Side-chain swaps in a nanobody against an ester cyclase

The target, an ester cyclase from an Anaerolineales bacterium: MSSEQNKQIVRRFVAAGINGVDLATFDELVAEDVDFDAPPGLPRSREGWKQNRLLLQSGFPDAYWAEESVIGEGDTVVWRGVMTGTHTGDFFGIPATGRQIAVTATSMLRVQDGKIVWQRMNSDDLGMMTQLGVVTLPM

The starting nanobody (VHH): EVKLVESGGGLVQPGGSLRLSCAASGSILSFFLMGWYRQTPGKQRDLVADIIVIGFTNYGDSVKGRFTISRDNTKNTVYLQMNSLKPEDTAVYYCYGEVFRLFDYWGQGTQVTVSS

Computed backbone of the complex, before any changes:
């Protein structure tokens, strides 16, 4: 598939699967054995990714990933944007704080035969914890 | 101050059972992942079992089918039921907890000795 087609697959996945929490879109656009950047202890698979999204939903019901840019080369797509949300439930063991966050994330994905097969992500996790008030940075 | 406190270790005969527990205290944070590692002198700590807040578990190959990990999220406590114990299970067992990739915590360890 072309790099433009691969970019559109990723953009559809983010819009419907991630932002819309449409779990059927995971079945359409993500390989069953996808090697995604799972939190420790969560399986690296399509079903594990669905669970990861639902865990986030419980902590940030209004979670939204706003696209800033998407680039593609061959099978590789890089998505960059900002995740926003309000922390009103448990998030990976962190009890609700009521605080709002805005954190940047960059995701590198690979698409084969119309399906996402691999993903790695860097996000501003320390910034998130600081915004939630869970962490005070050392001097 | 976050502390992990293990209990339940001791001496047991081969084929016996022990139940370890580990309670987390000193923070309003819950651990997304809690678990157990074990270590014999001169060797690295090996994963025994871990469990995440929603119940997904992983086990080391040598303990599968014999050990069961569980947790009580309301008490911030993790348990390890160890059945069919063997001499090779003799080790110091360490409780481990992790909060969102940023903070990991270890207990002081509890000795488990399996001998006749």
């Amino acid at each position: 598939m072309s790099s433009e087609q691969n970019k559109q697959i990723v953009r559809r996945f983010v819009a419907a699967g991630i932002n819309g929490v449409d779990l059927a879109t995971f079945d359409e656009l993500v390989a069953e054995d996808v090697d995604f950047d799972a939190p420790p202890g969560l399986p690296r698979s399509r079903e594990g990714w669905k669970q990861n999204r639902l865990l986030l939903q419980s902590g940030f019901p209004d979670a939204y990933w706003a696209e800033e840019s998407v680039i593609g080369e061959g099978d590789t797509v890089v998505w960059r944007g900002v995740m926003t949300g309000t922390h009103t439930g448990d998030f990976f063991g962190i009890p609700a704080t009521g605080r709002q966050i805005a954190v940047t994330a960059t995701s590198m994905l690979r698409v084969q035969d119309g399906k996402i097969v691999w993903q790695r992500m860097n996000s501003d996790d320390l910034g998130m914890m600081t915004q939630l008030g869970v962490v005070t940075l050392p001097m | 101050e976050v502390k992990l406190v293990e209990s339940g270790g001791g001496l047991v005969q081969p084929g016996g059972s022990l139940r370890l527990s580990c309670a987390a205290s000193g923070s309003i944070l819950s651990f997304f992942l809690m678990g157990w590692y074990r270590q014999t002198p001169g060797k690295q700590r090996d994963l025994v079992a871990d469990i995440i807040v929603i119940g997904f578990t992983n086990y080391g190959d040598s303990v599968k089918g014999r050990f069961t990990i569980s947790r009580d999220n309301t008490k911030n406590t993790v348990y390890l039921q160890m059945n069919s114990l063997k001499p090779e299970d003799t080790a110091v067992y360490y409780c481990y907890g992790e909060v969102f990739r940023l903070f990991d915590y270890w207990g002081q360890g509890t000795q488990v000795t399996v001998s006749s």

The site is largely nonpolar, spanning target loops around P39–P43, F91–I94 and V134–V135, plus target helix residues such as L55, D125 and M129. All structures and binding effects described here are computed, not measured.

Numbering runs sequentially along each chain, following no antibody scheme. Residues belong to the binder unless marked as the target's. Each mutant is made from, and compared with, the working design, meaning the best so far.

Problem: What does E98I in CDR3 do to the starting design?

Solution: The modelled interface improves, and E98I enters the working design. Glutamate only grazes target P40, whereas isoleucine packs against it, plausibly because a nonpolar side chain suits the proline ring. R101 also gains a hydrogen bond to target S123.

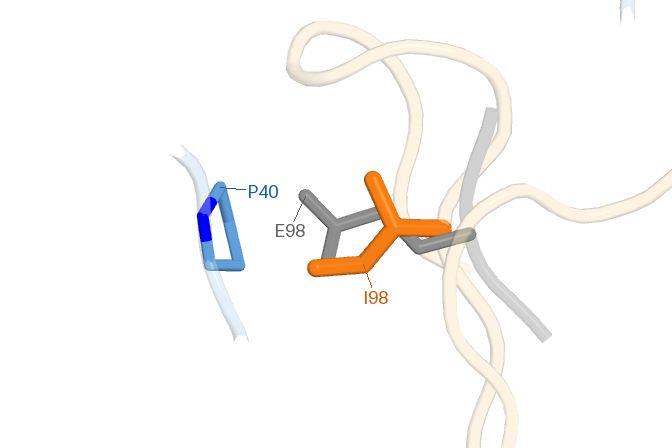
E98I beside target P40, with the old side chain gray, the new one orange and target residues blue. Throughout, dashed lines are the polar contacts of just the one model drawn; the text goes by what most predictions agree on, which may be fewer bonds.

Problem: How do S30D and F32T in CDR1 fare with L102I in CDR3?

Solution: The mutant ranks far worse and is dropped. In the working design, S30 forms a backbone hydrogen bond with target G93, F32 rests on target P39 and F92, and L102 meets target D125, L126 and M129. The mutant cannot be placed reliably, and no single swap can be blamed.

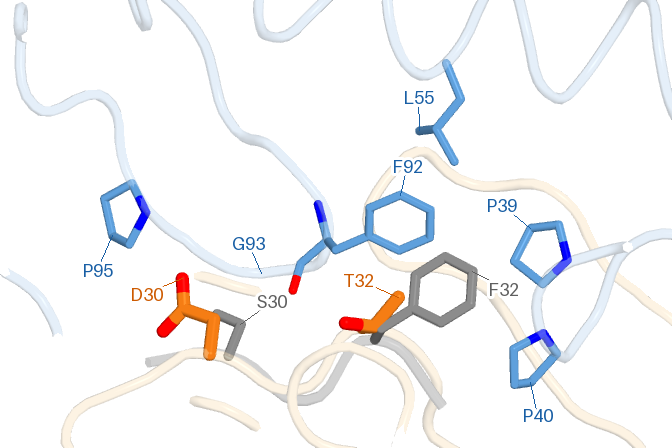
F32T and S30D with target P39, F92 and G93.

Problem: What follows from L33I in CDR1 plus I52T and N58Y in CDR2?

Solution: The predicted effect is strongly negative, so none is kept. The original residues all meet one loop: L33 at target P40, I52 at target G41 and L42, and N58 through a hydrogen bond to the target G41 backbone. The swaps may spoil that fit, but the mutant's position is uncertain.

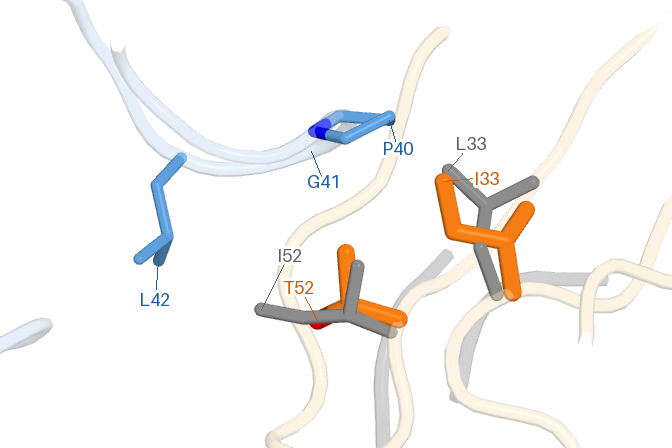
I52T and L33I with target P40, G41 and L42.

Problem: What happens with F32I alone?

Solution: It is predicted to be very harmful, and F32 stays. No dependable binding arrangement emerges. Since isoleucine is also nonpolar, target P39 and F92 probably favor the reach and flat shape of an aromatic ring.

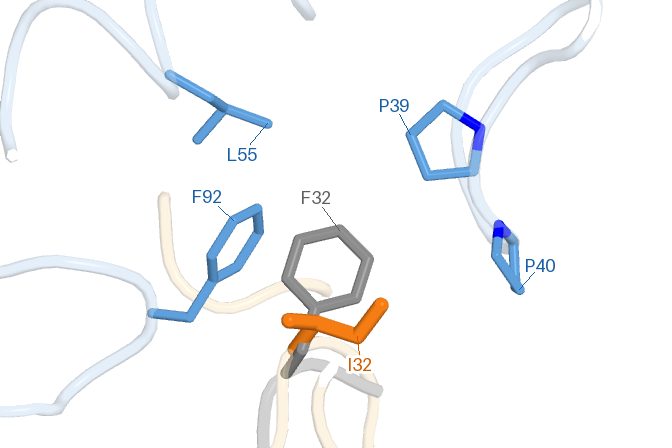
F32I among target P39, P40, L55 and F92.

Problem: How does N58K compare?

Solution: It is predicted to be harmless, ranking about the same, and is not adopted. Lysine gives up the hydrogen bond to the target G41 backbone and finds no lasting partner, suggesting that this bond contributes little.

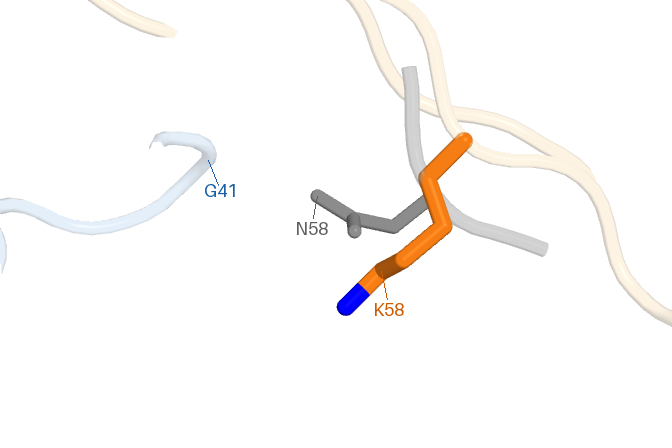
N58K near target G41.

Problem: What comes of combining I52A and I54V in CDR2 with L102F?

Solution: The modelled interface deteriorates, and the working design stands. Smaller side chains might loosen the packing of I52 on target G41 and L42 and of I54 on target L55, while phenylalanine might crowd the helix bearing target D125. Without a trustworthy structure, these remain guesses.

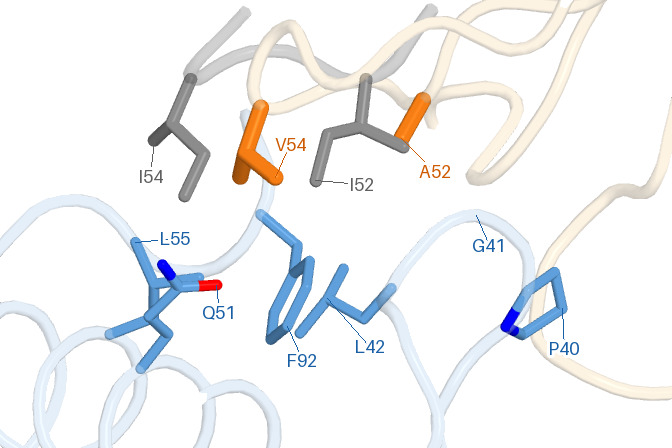
I54V and I52A with target G41, L42 and L55.

Problem: Where do S30G, F32N and the CDR2 swap D50L rank together?

Solution: They rank far worse and are discarded. D50 has no regular target partner, S30 bonds to target G93, and F32 lies against target P39 and F92. Losing the ring is a likely cause given F32I, though this mutant has no reliable placement and isolates nothing.

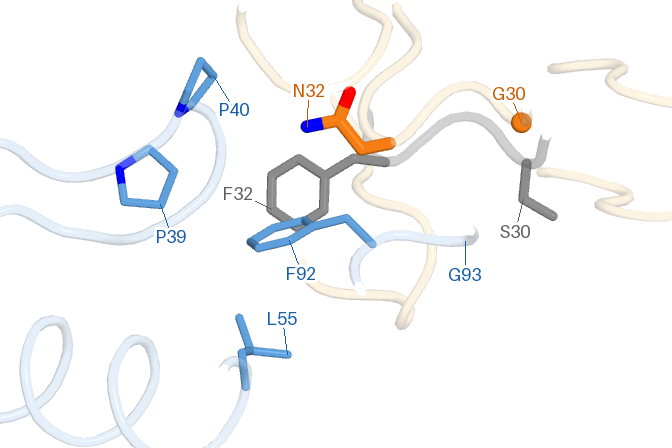
F32N and S30G with target P39, F92 and G93.

Problem: What is the effect of S30A and L33S with F100Y in CDR3?

Solution: The set is predicted to be very harmful and is left behind. Beforehand, S30 meets target G93, L33 covers target P40, and F100 nestles among target F91, F92, D125, M128 and M129. A small, polar serine may cover the proline poorly, but the new contacts are too uncertain to tell.

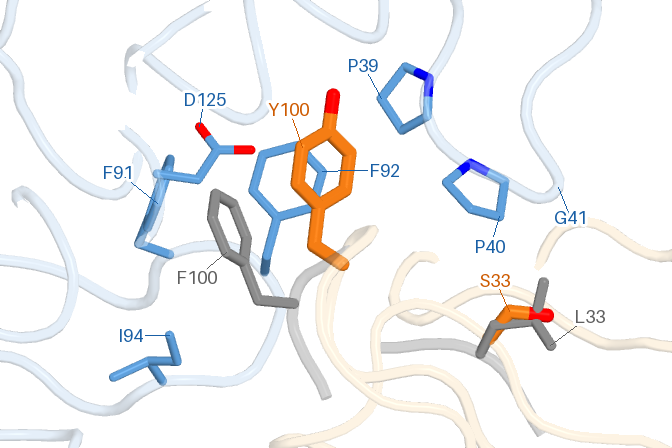
F100Y and L33S, overlaid on the working design's pose, with target P40, F91, F92 and D125.

Problem: What about I28T in CDR1 with F100Y and L102I?

Solution: This mutant ranks better and becomes the working design. Y100 keeps most of the phenylalanine's packing, loses target M128, and adds a hydrogen bond to target D125 and a backbone bond with target F92. T28 newly brushes target P95, while I102 only skims target D125 and M129, where leucine packs.

Elsewhere, V99 gains target G93 and F103 gains target V134. R101 trades its links to target S123 and D125 for a salt bridge with target D37. Tyrosine plausibly suits a nonpolar patch with an acidic edge, but the credit belongs to the set. F100Y and L102I each appear in an earlier, much poorer mutant, so a set's result need not apply to each member.

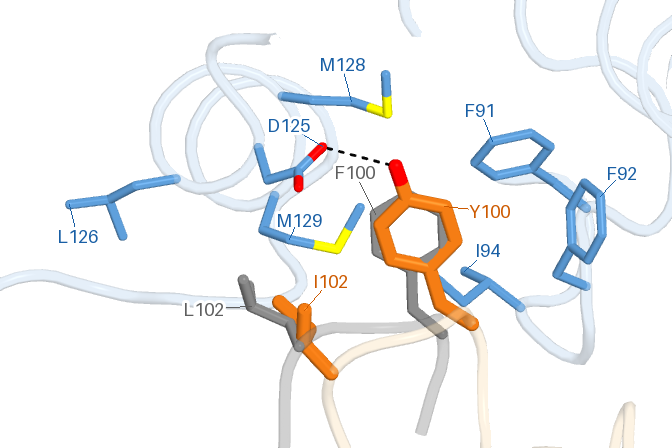
F100Y and L102I with target F91, F92, D125 and M129.

Problem: What does I52A do by itself?

Solution: The modelled interface deteriorates sharply, so the working design is unchanged. Isoleucine lies against target G41 and L42, and the alanine mutant has no convincing placement. That packing may matter while the surrounding binder residues are as they are here.

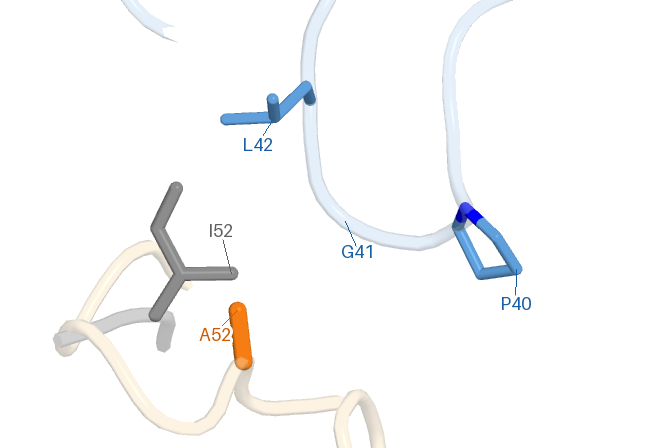
I52A beside target P40, G41 and L42.

Problem: How does I98A fare?

Solution: Its predicted effect is negative, and I98 stays. Alanine no longer holds target P40, and F32 loses target P39, although I102 gains packing on target M129. Together with E98I, this suggests that the position needs both nonpolar character and reach.

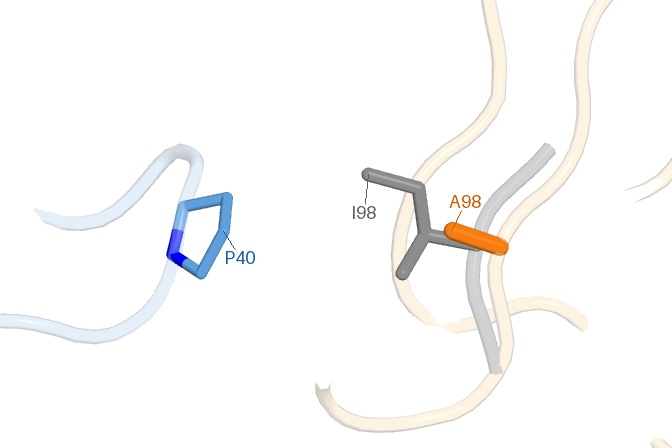
I98A beside target P40.

Problem: What results from S30K and I52A with D104E in CDR3?

Solution: The mutant ranks far worse and is set aside. S30 bonds to target G93, I52 meets target G41 and L42, and D104 has no stable contact. The new arrangement is unresolved. I52A alone does similar damage, so little can be learned about its companions.

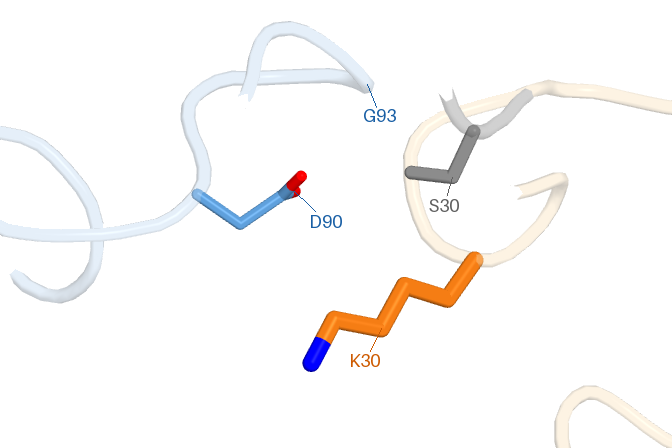
S30K, overlaid on the working design's pose, with target D90 and G93.

Problem: What changes with S30R?

Solution: The swap is predicted to be harmful, and S30 remains. Arginine lies against target G93 and P95 but loses the backbone bond to that glycine. Y100 loses its backbone bond with target F92, V99 leaves target G93, and L29 shifts from target I94 to target V134. The bulky side chain may disturb the close approach of the backbones.

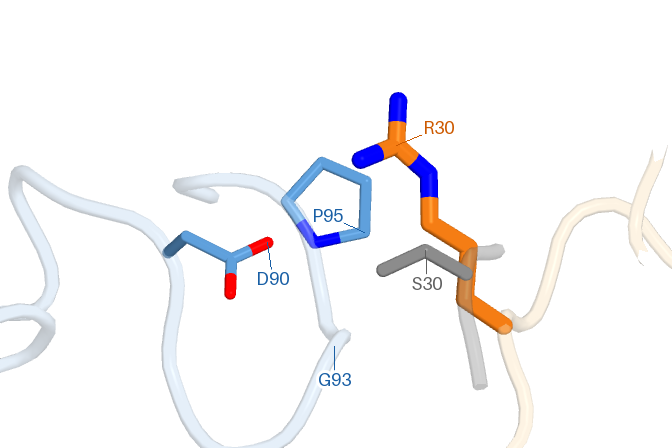
S30R with target D90, G93 and P95.

Problem: How does the design respond to I54E with Y100R and F103I in CDR3?

Solution: The predicted effect is strongly negative, and nothing is carried forward. I54 contacts target L55, Y100 sits against target F91, F92, D125 and M129, and F103 covers target M129, V134 and V135. Adding charges and removing rings probably suits these mostly oily surfaces badly, though the mutant gives no dependable structure to check.

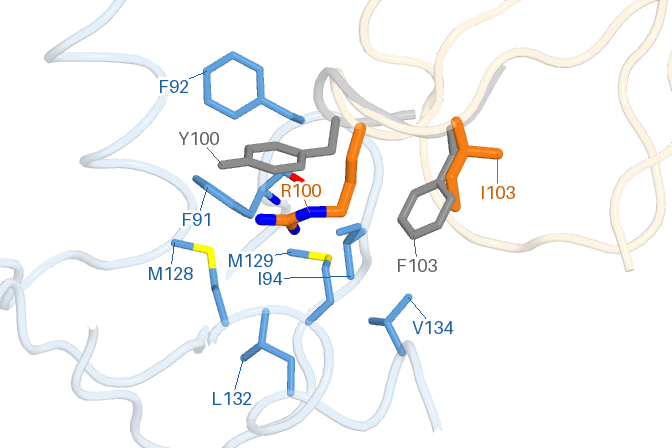
Y100R and F103I, overlaid on the working design's pose, with target F91, F92, M129 and V134.

Problem: What happens when F31P in CDR1 joins I52A and N58R?

Solution: The modelled interface improves greatly, and all three enter the working design. Neither F31 nor P31 holds the target steadily, R58 loses asparagine's faint touch on target G41, and A52 keeps target G41 but not target L42. F32 and L33 gain target G41, and L29 gains target V134. Meanwhile F32 loses target P39, V99 loses target G93, and Y100 loses its backbone bond with target F92.

These contacts do not explain so large a gain. Proline may reshape CDR1 so that a small residue at 52 fits, but neither F31P nor N58R is tested alone.

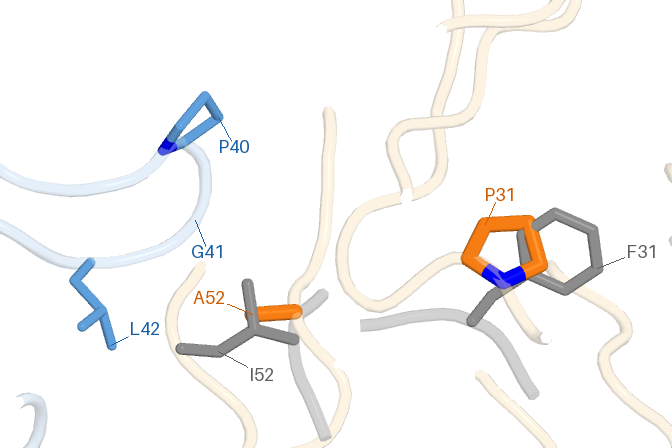
I52A and F31P with target P40, G41 and L42.

The best design overall carries I28T, F31P, I52A, N58R, E98I, F100Y and L102I. It ranks far better than the start, and its interface is predicted with confidence.

Its sequence: EVKLVESGGGLVQPGGSLRLSCAASGSTLSPFLMGWYRQTPGKQRDLVADIAVIGFTRYGDSVKGRFTISRDNTKNTVYLQMNSLKPEDTAVYYCYGIVYRIFDYWGQGTQVTVSS

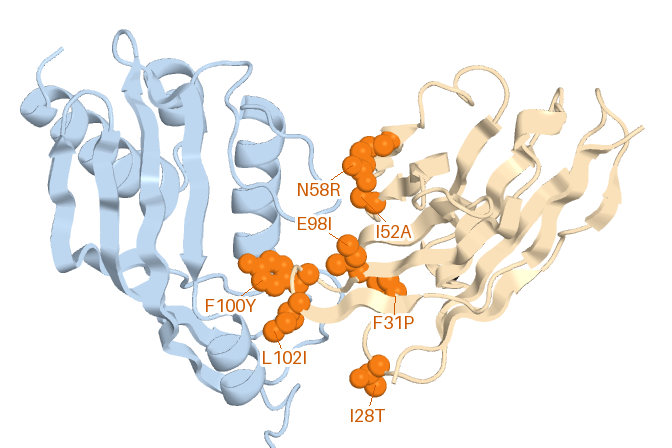
The whole final complex, with the target pale blue, the binder pale orange and side chains that differ from the start as orange spheres.

For this target, the predictions favor broad nonpolar packing. That means an aromatic F32 against target G41, L42, L55 and F92, with aliphatic L33 and I98 on target P40. They also favor a ring at 100, here tyrosine, against target P39, F91, F92 and M129, although its hydrogen bonds do not persist in the final model. A small S30 preserves the backbone bond with target G93.

Nonpolar residues not tested individually complete the surface: I54 and F56 near target L42, L29 and V99 on target I94, and I102 and F103 on target M129. R101 adds a hydrogen bond to the target D37 backbone.

The predictions argue against removing the ring at 32, shortening 98, placing arginine at 30 and, less certainly, putting charges at 54 and 100. Alanine at 52 is favored only in the mutant that also carries P31 and R58, and is best avoided without them.